The target is a DUF2188 domain-containing protein from Actinomycetes, possibly just one domain of it. The site spans one face of a helix and the neighbouring strands and loops.

Target sequence: MSANHFQILANSEAWVVTLSGKHLATCRSRAEAYDIACKKAEELGSGEIFVHDATGELEFRENIHTPRREDR

Starting minibinder, 93 residues: SESREARYLRLLAEGFSEEEARREAKVEEIIGKTLPIARFIWENREKLGIKDLSKAELIEIVEPIVRKAFPNEGLSESEIKYIVRVSVKKARQ

Predicted complex (target, then binder):
């Protein structure tokens, strides 16, 4: 039961971040897209990030979860 | 390993602008150079006296190496974070 799936996909001129199928951001670089996804996953408490290469093939995936740290 | 120019040309063929293709090619090339370093540390962690090395600890070791090895590449904080985490993830596979 994973609710927070982030996709980082190349779109000819940019890198698109979606969260559970909805557009979250469009970035000029994959590094920026990855940082946005990581920050959002931490904000939500968990997430799985799927990072694709320029050809659309999955290159790497990562589970992010915030340990039992207080939100303050 | 694939040269920065070869990566750049491939990215242009995928429709990226010259500026974006140069940026991505740089990051990909630096990952290609960082991965062997991360893999060496990971694979030899027992000999290095860090047998119980976590992913977070390997990131902490690799990050300053990247900063020191590529001081003139103009890497942003986001680029460094990405380079290090991708290299560490692939090294531990």
């Amino acid at each position: 039961m994973s609710a927070n799936h982030f996709q980082i996909l190349a779109n000819s001129e940019a890198w698109v971040v979606t969260l559970s199928g909805k557009h979250l951001a469009t970035c000029r670089s994959r590094a920026e897209a990855y940082d946005i996804a990581c920050k959002k996953a931490e904000e939500l408490g968990s997430g799985e990030i799927f990072v694709h290469d320029a050809t659309g093939e999955l290159e790497f995936r990562e589970n992010i979860h915030t340990p039992r740290r207080e939100d303050r | 390993s694939e040269s920065r120019e070869a990566r750049y040309l491939r990215l242009l063929a995928e429709g990226f602008s010259e500026e974006e293709a140069r940026r991505e090619a740089k990051v990909e090339e630096i990952i290609g150079k960082t991965l062997p370093i991360a893999r060496f540390i990971w694979e030899n962690r027992e000999k290095l006296g860090i047998k119980d090395l976590s992913k977070a600890e390997l990131i902490e070791i690799v990050e300053p190496i990247v900063r020191k090895a590529f001081p003139n590449e103009g890497l942003s904080e986001s680029e460094i974070k990405y380079i290090v985490r991708v290299s560490v993830k692939k090294a531990r596979q």

All structures here are predictions, and every effect on binding is judged from those models, without measurement. Each design is made from the best one so far, the incumbent, and compared with it.

## Design 1: Y82M

Binder Tyr82, on helix 4, lies against target Arg30, Ala31 and Tyr34 and hydrogen-bonds to Arg30. With methionine there, predicted affinity is lower, and no reliable binding pose emerges. A flexible chain probably cannot replace the ring's broad, flat surface.

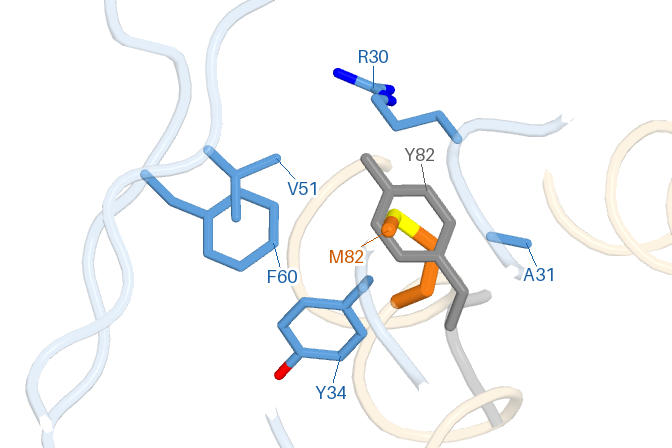
Y82M, with the old side chain gray, the new one orange, and target Arg30, Tyr34 and Phe60 blue. In every panel, a dashed line is a polar contact in that particular model; the text follows the consensus of the predictions, so the two can differ.

## Design 2: G15Y+S78Y

Binder Gly15, in a loop, grazes target Ser12 and Glu13, while Ser78 on helix 4 hydrogen-bonds to target Asp35. Predicted affinity is essentially unchanged, so neither edit is kept. Tyr15 meets target Ser12, and Tyr78 covers target Ala31, Glu32 and Asp35. These gains may be offset by binder Glu24 losing its contacts with target Trp15 and its salt bridge to Arg30.

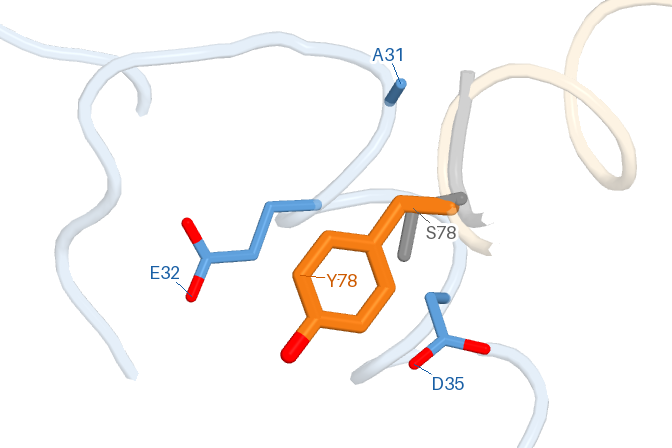
S78Y beside target Ala31, Glu32 and Asp35.

## Design 3: E24Y+K55E

Binder Glu24, on helix 2, hydrogen-bonds to target Trp15 and pairs with Arg30; Lys55, on helix 3, pairs with target Glu62. This design is predicted to bind more weakly, and its placement is uncertain. Each edit removes a complementary charge, so either could be responsible.

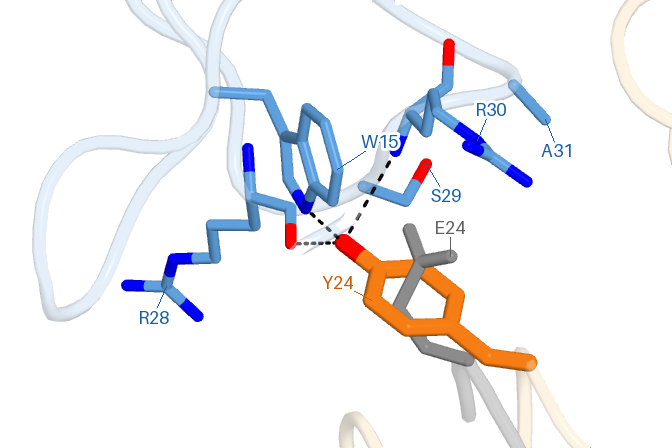
E24Y near target Trp15, Arg28 and Arg30.

## Design 4: E14Y+F16M

Binder Glu14, on helix 1, touches target Ala54, and the binder's loop residue Phe16 rests on target Ala10 and Trp15. Predicted affinity increases, and both edits enter the incumbent. Tyr14 reaches target Thr55 as well as Ala54, while Met16 stays on Trp15. The ring's wider coverage may explain the gain, though the edits are not tested separately.

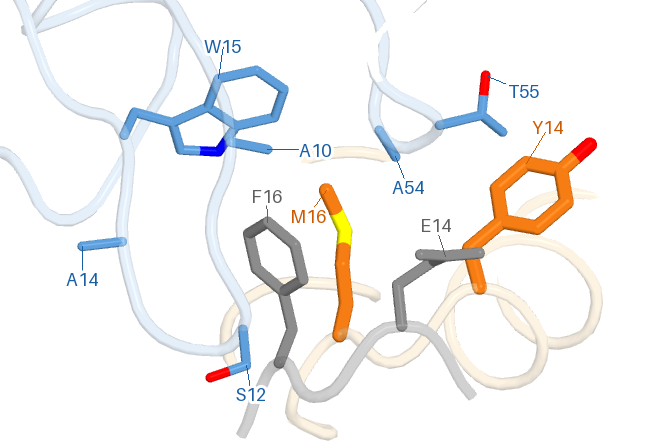
E14Y and F16M with target Ala10, Trp15, Ala54 and Thr55.

## Design 5: K81A+V86E

On binder helix 4, Lys81 forms a salt bridge with target Asp35 and touches Cys38, while Val86 sits on target Phe60. Predicted affinity is much lower, with no dependable pose. Deleting a charge pair and pressing a carboxylate against a phenyl ring could both be costly.

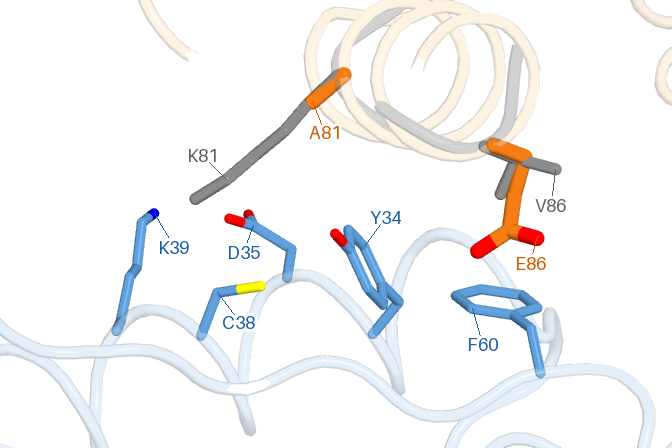
K81A+V86E laid onto the incumbent's pose, near target Asp35, Cys38 and Phe60.

## Design 6: E20D+R85Q

Binder Glu20, on helix 2, hydrogen-bonds to target Trp15; Arg85, on helix 4, lies along target Tyr34 and pairs with Glu42. Predicted affinity decreases. Asp20 switches to target Arg28, and Gln85 keeps the Tyr34 contact without the salt bridge. The new charge pair apparently fails to repay the losses.

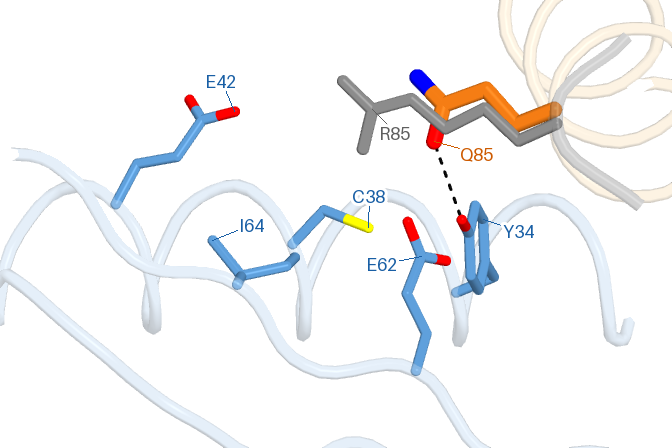
R85Q beside target Tyr34 and Glu42.

## Design 7: E24L+Y82E

Binder Glu24 and Tyr82 both engage target Arg30, and in the incumbent the tyrosine also reaches target Phe60. The pair of edits is predicted to weaken binding greatly, and the model cannot place the binder with confidence. Losing both a salt bridge and aromatic packing around the same arginine is a plausible cause.

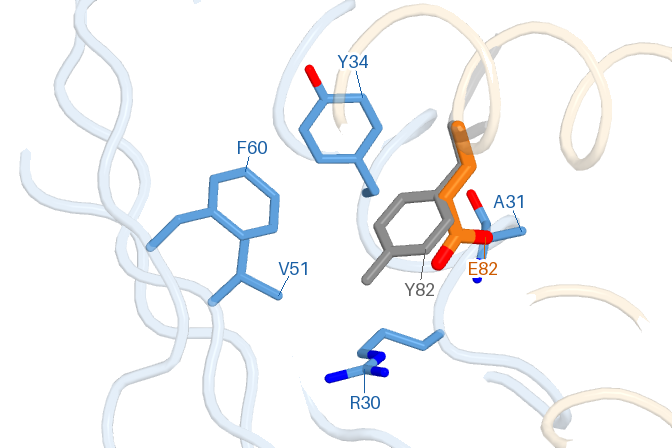
Y82E superimposed on the incumbent's pose, among target Arg30, Tyr34 and Phe60.

## Design 8: S78R+Y82R

Binder Ser78 touches target Ala31, Glu32 and Asp35, one helical turn from where Tyr82 meets target Arg30 and Tyr34. With two arginines, predicted affinity decreases sharply and no clear pose remains. Arg78 might suit the nearby acids, but Arg82 would bring positive charge into a largely nonpolar patch beside target Arg30.

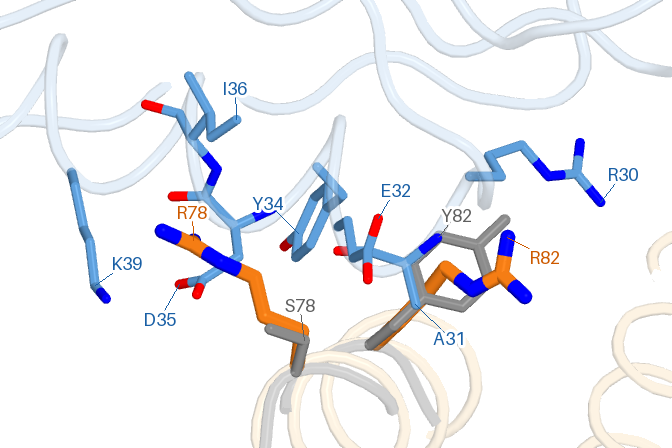
S78R+Y82R laid onto the incumbent's pose, with target Arg30, Glu32, Tyr34 and Asp35.

## Design 9: D52T+Y82T

Binder Asp52, in a loop, only brushes target Arg72, whereas Tyr82 fits against target Arg30, Ala31, Tyr34 and Phe60. Predicted affinity is far lower, and the binding geometry is unresolved. Threonine is probably too short to stand in for the ring, although D52T may contribute.

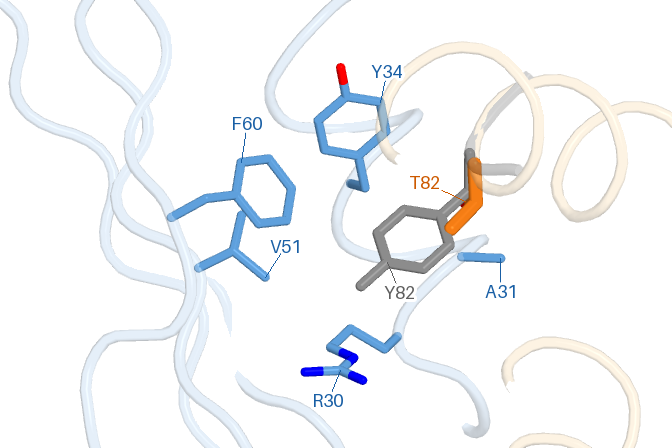
Y82T placed in the incumbent's pose, near target Arg30, Tyr34 and Phe60.

## Design 10: E24R

Binder Glu24 touches target Trp15 and holds Arg30 through both a salt bridge and a hydrogen bond to its backbone. Reversing the charge gives a design predicted to bind much more weakly. No trustworthy pose results, but repulsion from target Arg30, and perhaps Arg28, is a reasonable explanation.

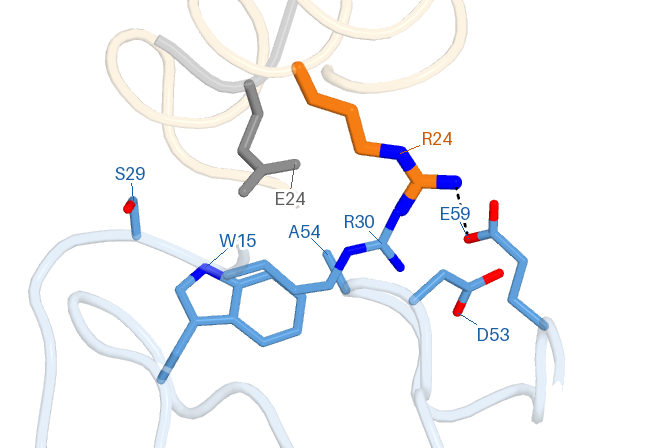
E24R near target Trp15 and Arg30.

## Design 11: Y82S

This edit keeps a hydroxyl at binder position 82 but removes the ring that contacts target Arg30, Ala31, Tyr34 and Phe60. Predicted affinity decreases steeply, leaving no convincing complex. As a single edit, it suggests that a hydroxyl is worth little here without the ring.

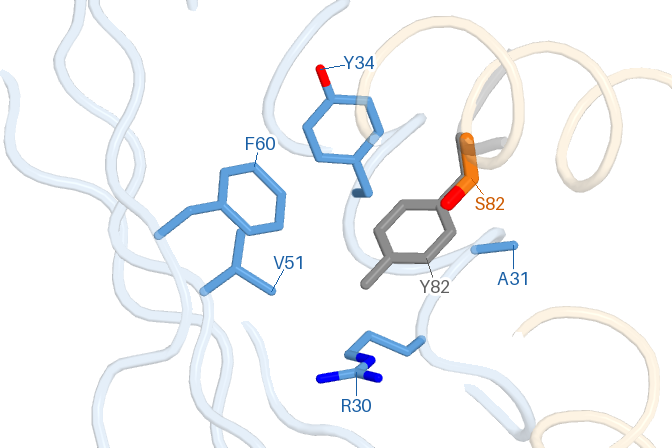
Y82S overlaid on the incumbent's pose, with target Arg30, Tyr34 and Phe60.

## Design 12: Y82F

Here binder Tyr82 keeps its ring and loses the hydroxyl, giving up the hydrogen bond to target Arg30. Predicted affinity is higher, and Y82F is carried forward. Phe82 retains the tyrosine's packing partners and adds target Val51, although binder Arg85 loses its salt bridge to target Glu42. A wholly nonpolar ring seems to settle better between the target's helix and strands.

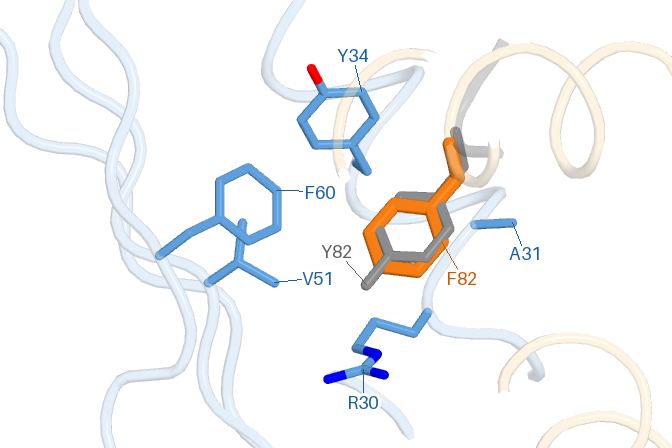
Y82F among target Arg30, Ala31, Tyr34, Val51 and Phe60.

## Design 13: K81W

Binder Lys81 pairs with target Asp35 and leans on Cys38. The tryptophan variant is predicted to bind far more weakly. Trp81 finds no consistent partner, and binder Glu79 loses touch with target Ala31. Lysine probably fits because its slender chain can pack while delivering a positive charge to the acid.

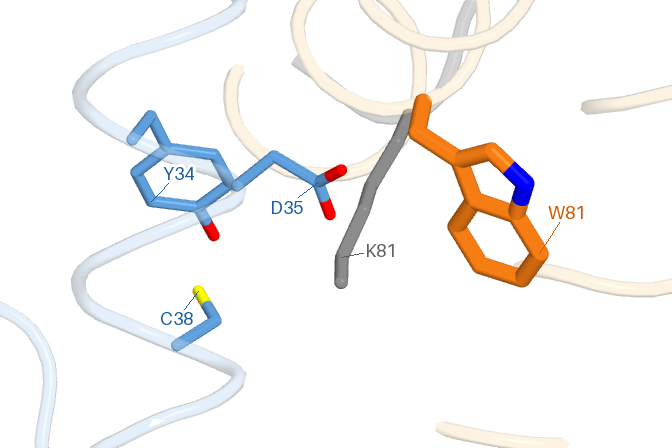
K81W beside target Tyr34, Asp35 and Cys38.

## Design 14: E20R+K55E

Binder Glu20 hydrogen-bonds to target Trp15, while Lys55 has no stable contact in this incumbent. After both charge reversals, predicted affinity is much lower. Arg20 bonds to the backbone of target Asn11 and Ser12, and Glu55 sits close to target Glu62. Repulsion between those acids would also fit design 3, but K55E is never tested alone.

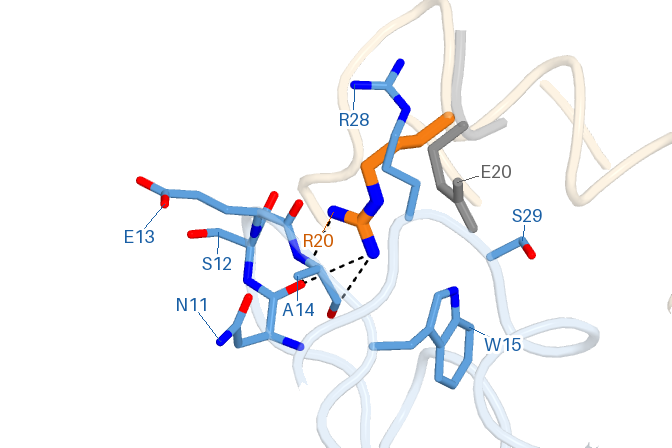
E20R near target Asn11, Ser12, Glu13 and Trp15.

## Design 15: Y14W

Binder Tyr14 rests on the target loop at Ala54 and Thr55. Predicted affinity decreases with the larger ring. Trp14 touches the same residues, while binder Lys89 loses a hydrogen bond to the backbone of target Arg61. The local contacts do not explain the result.

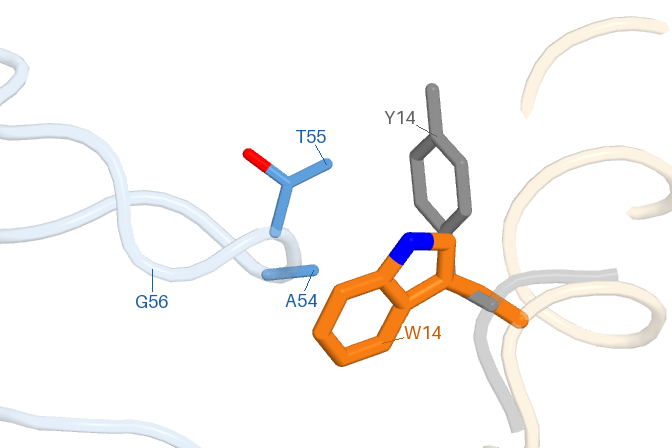
Y14W against target Ala54, Thr55 and Gly56.

## Design 16: Y14W+R92D

The same replacement over target Ala54 and Thr55 now comes with an edit to binder Arg92, a helix 4 residue with no lasting target contact. Again, predicted affinity is lower. Trp14 keeps target Ala54 but trades Thr55 for Ala10 and Asn11, and Asp92 stays unengaged. Binder Met16 and Glu20 lose contacts, so the bulky indole may disturb its neighbours.

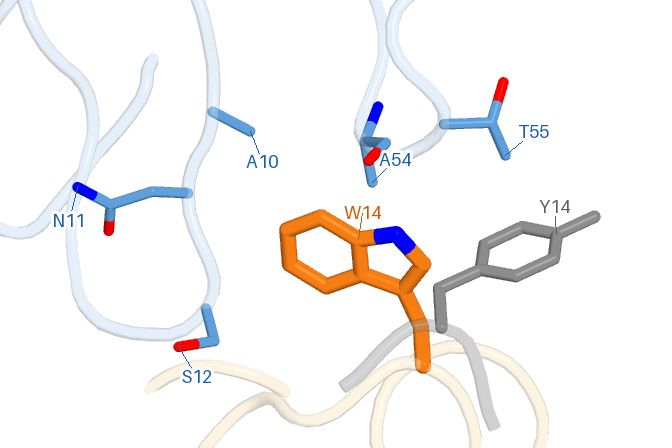
Y14W with target Ala10, Asn11, Ala54 and Thr55.

## Design 17: K89V

Binder Lys89, on helix 4, lies on target Phe60 and hydrogen-bonds to the backbone of Arg61. The valine design is predicted to bind more tightly and becomes the incumbent. Val89 contacts target Phe60 and Glu62, and binder Lys55 gains a hydrogen bond to the backbone of target Asn63. A compact side chain may let the binder sit more snugly on this strand.

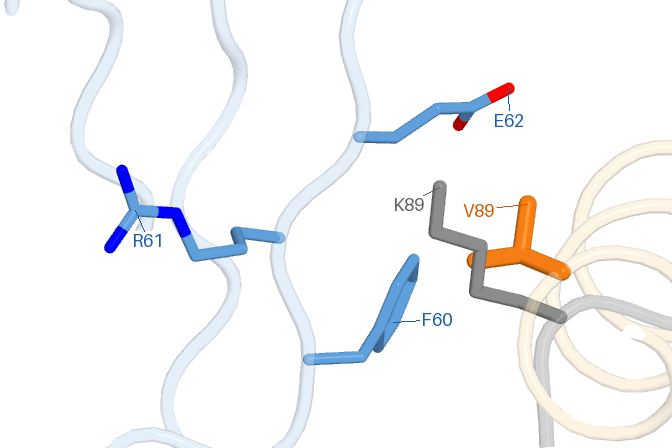
K89V along target Phe60, Arg61 and Glu62.

## Design 18: S78P+V86S

Binder Ser78 touches target Ala31 and Glu32 and hydrogen-bonds to Asp35; Val86 contacts target Phe60. Predicted affinity increases, so both edits stay. Pro78 rests against target Ala31 and Asp35, and Ser86 still meets Phe60. Proline may steady the beginning of helix 4, and serine may ease crowding, but neither can be credited alone.

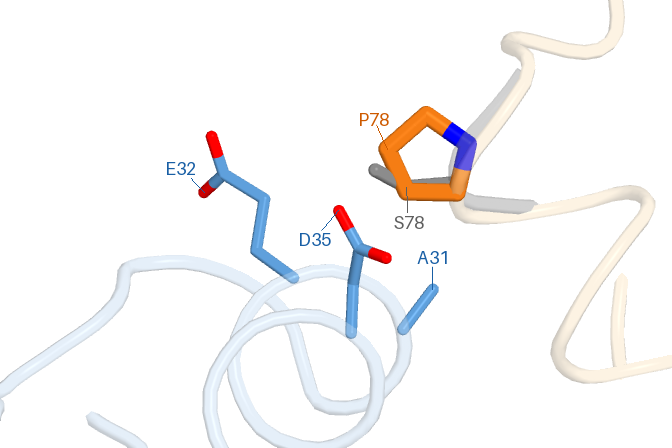
S78P beside target Ala31, Glu32 and Asp35.

## Design 19: F82R

Binder Phe82 nestles among target Arg30, Ala31, Tyr34, Val51 and Phe60. With arginine, predicted affinity is far lower and the pose becomes uncertain. This edit alone is enough to do the damage, probably by replacing aromatic packing with a charge next to target Arg30.

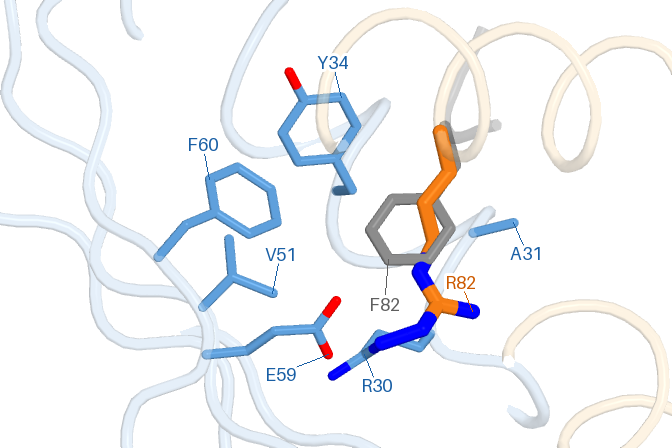
F82R laid onto the incumbent's pose, among target Arg30, Tyr34, Val51 and Phe60.

## What the target wants

Design 18 is the best overall, carrying E14Y+F16M+S78P+Y82F+V86S+K89V. Its predicted affinity is much higher than the starting design's, and its interface is modelled with confidence.

Final sequence: SESREARYLRLLAYGMSEEEARREAKVEEIIGKTLPIARFIWENREKLGIKDLSKAELIEIVEPIVRKAFPNEGLSEPEIKFIVRSSVVKARQ

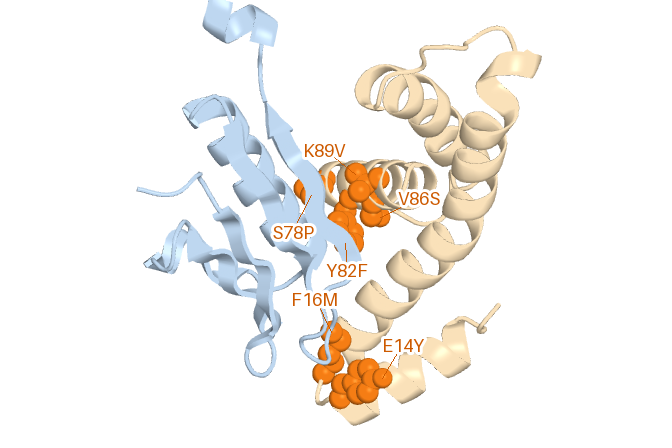
The final complex, with the target pale blue, the binder pale orange and the side chains that differ from the start as orange spheres.

The predictions favor an interface built on binder helix 4, with phenylalanine at position 82 facing the patch around target Tyr34, Val51 and Phe60. Compact side chains surround it: valine at 89 and, as a pair, proline at 78 and serine at 86. Positive charges line the edges, where binder Lys81 meets target Asp35, Arg85 meets Glu42 and Glu62, Lys90 meets Glu59, and Lys55 meets Glu62. Elsewhere on the binder, the models favor glutamate at 24 beside target Arg30, and tyrosine at 14 together with methionine at 16.

They argue against small, flexible or charged residues at 82, arginine at 24, and tryptophan at 14 or 81. Acids at 55 and 86 also look unfavorable, though that evidence comes only from paired edits.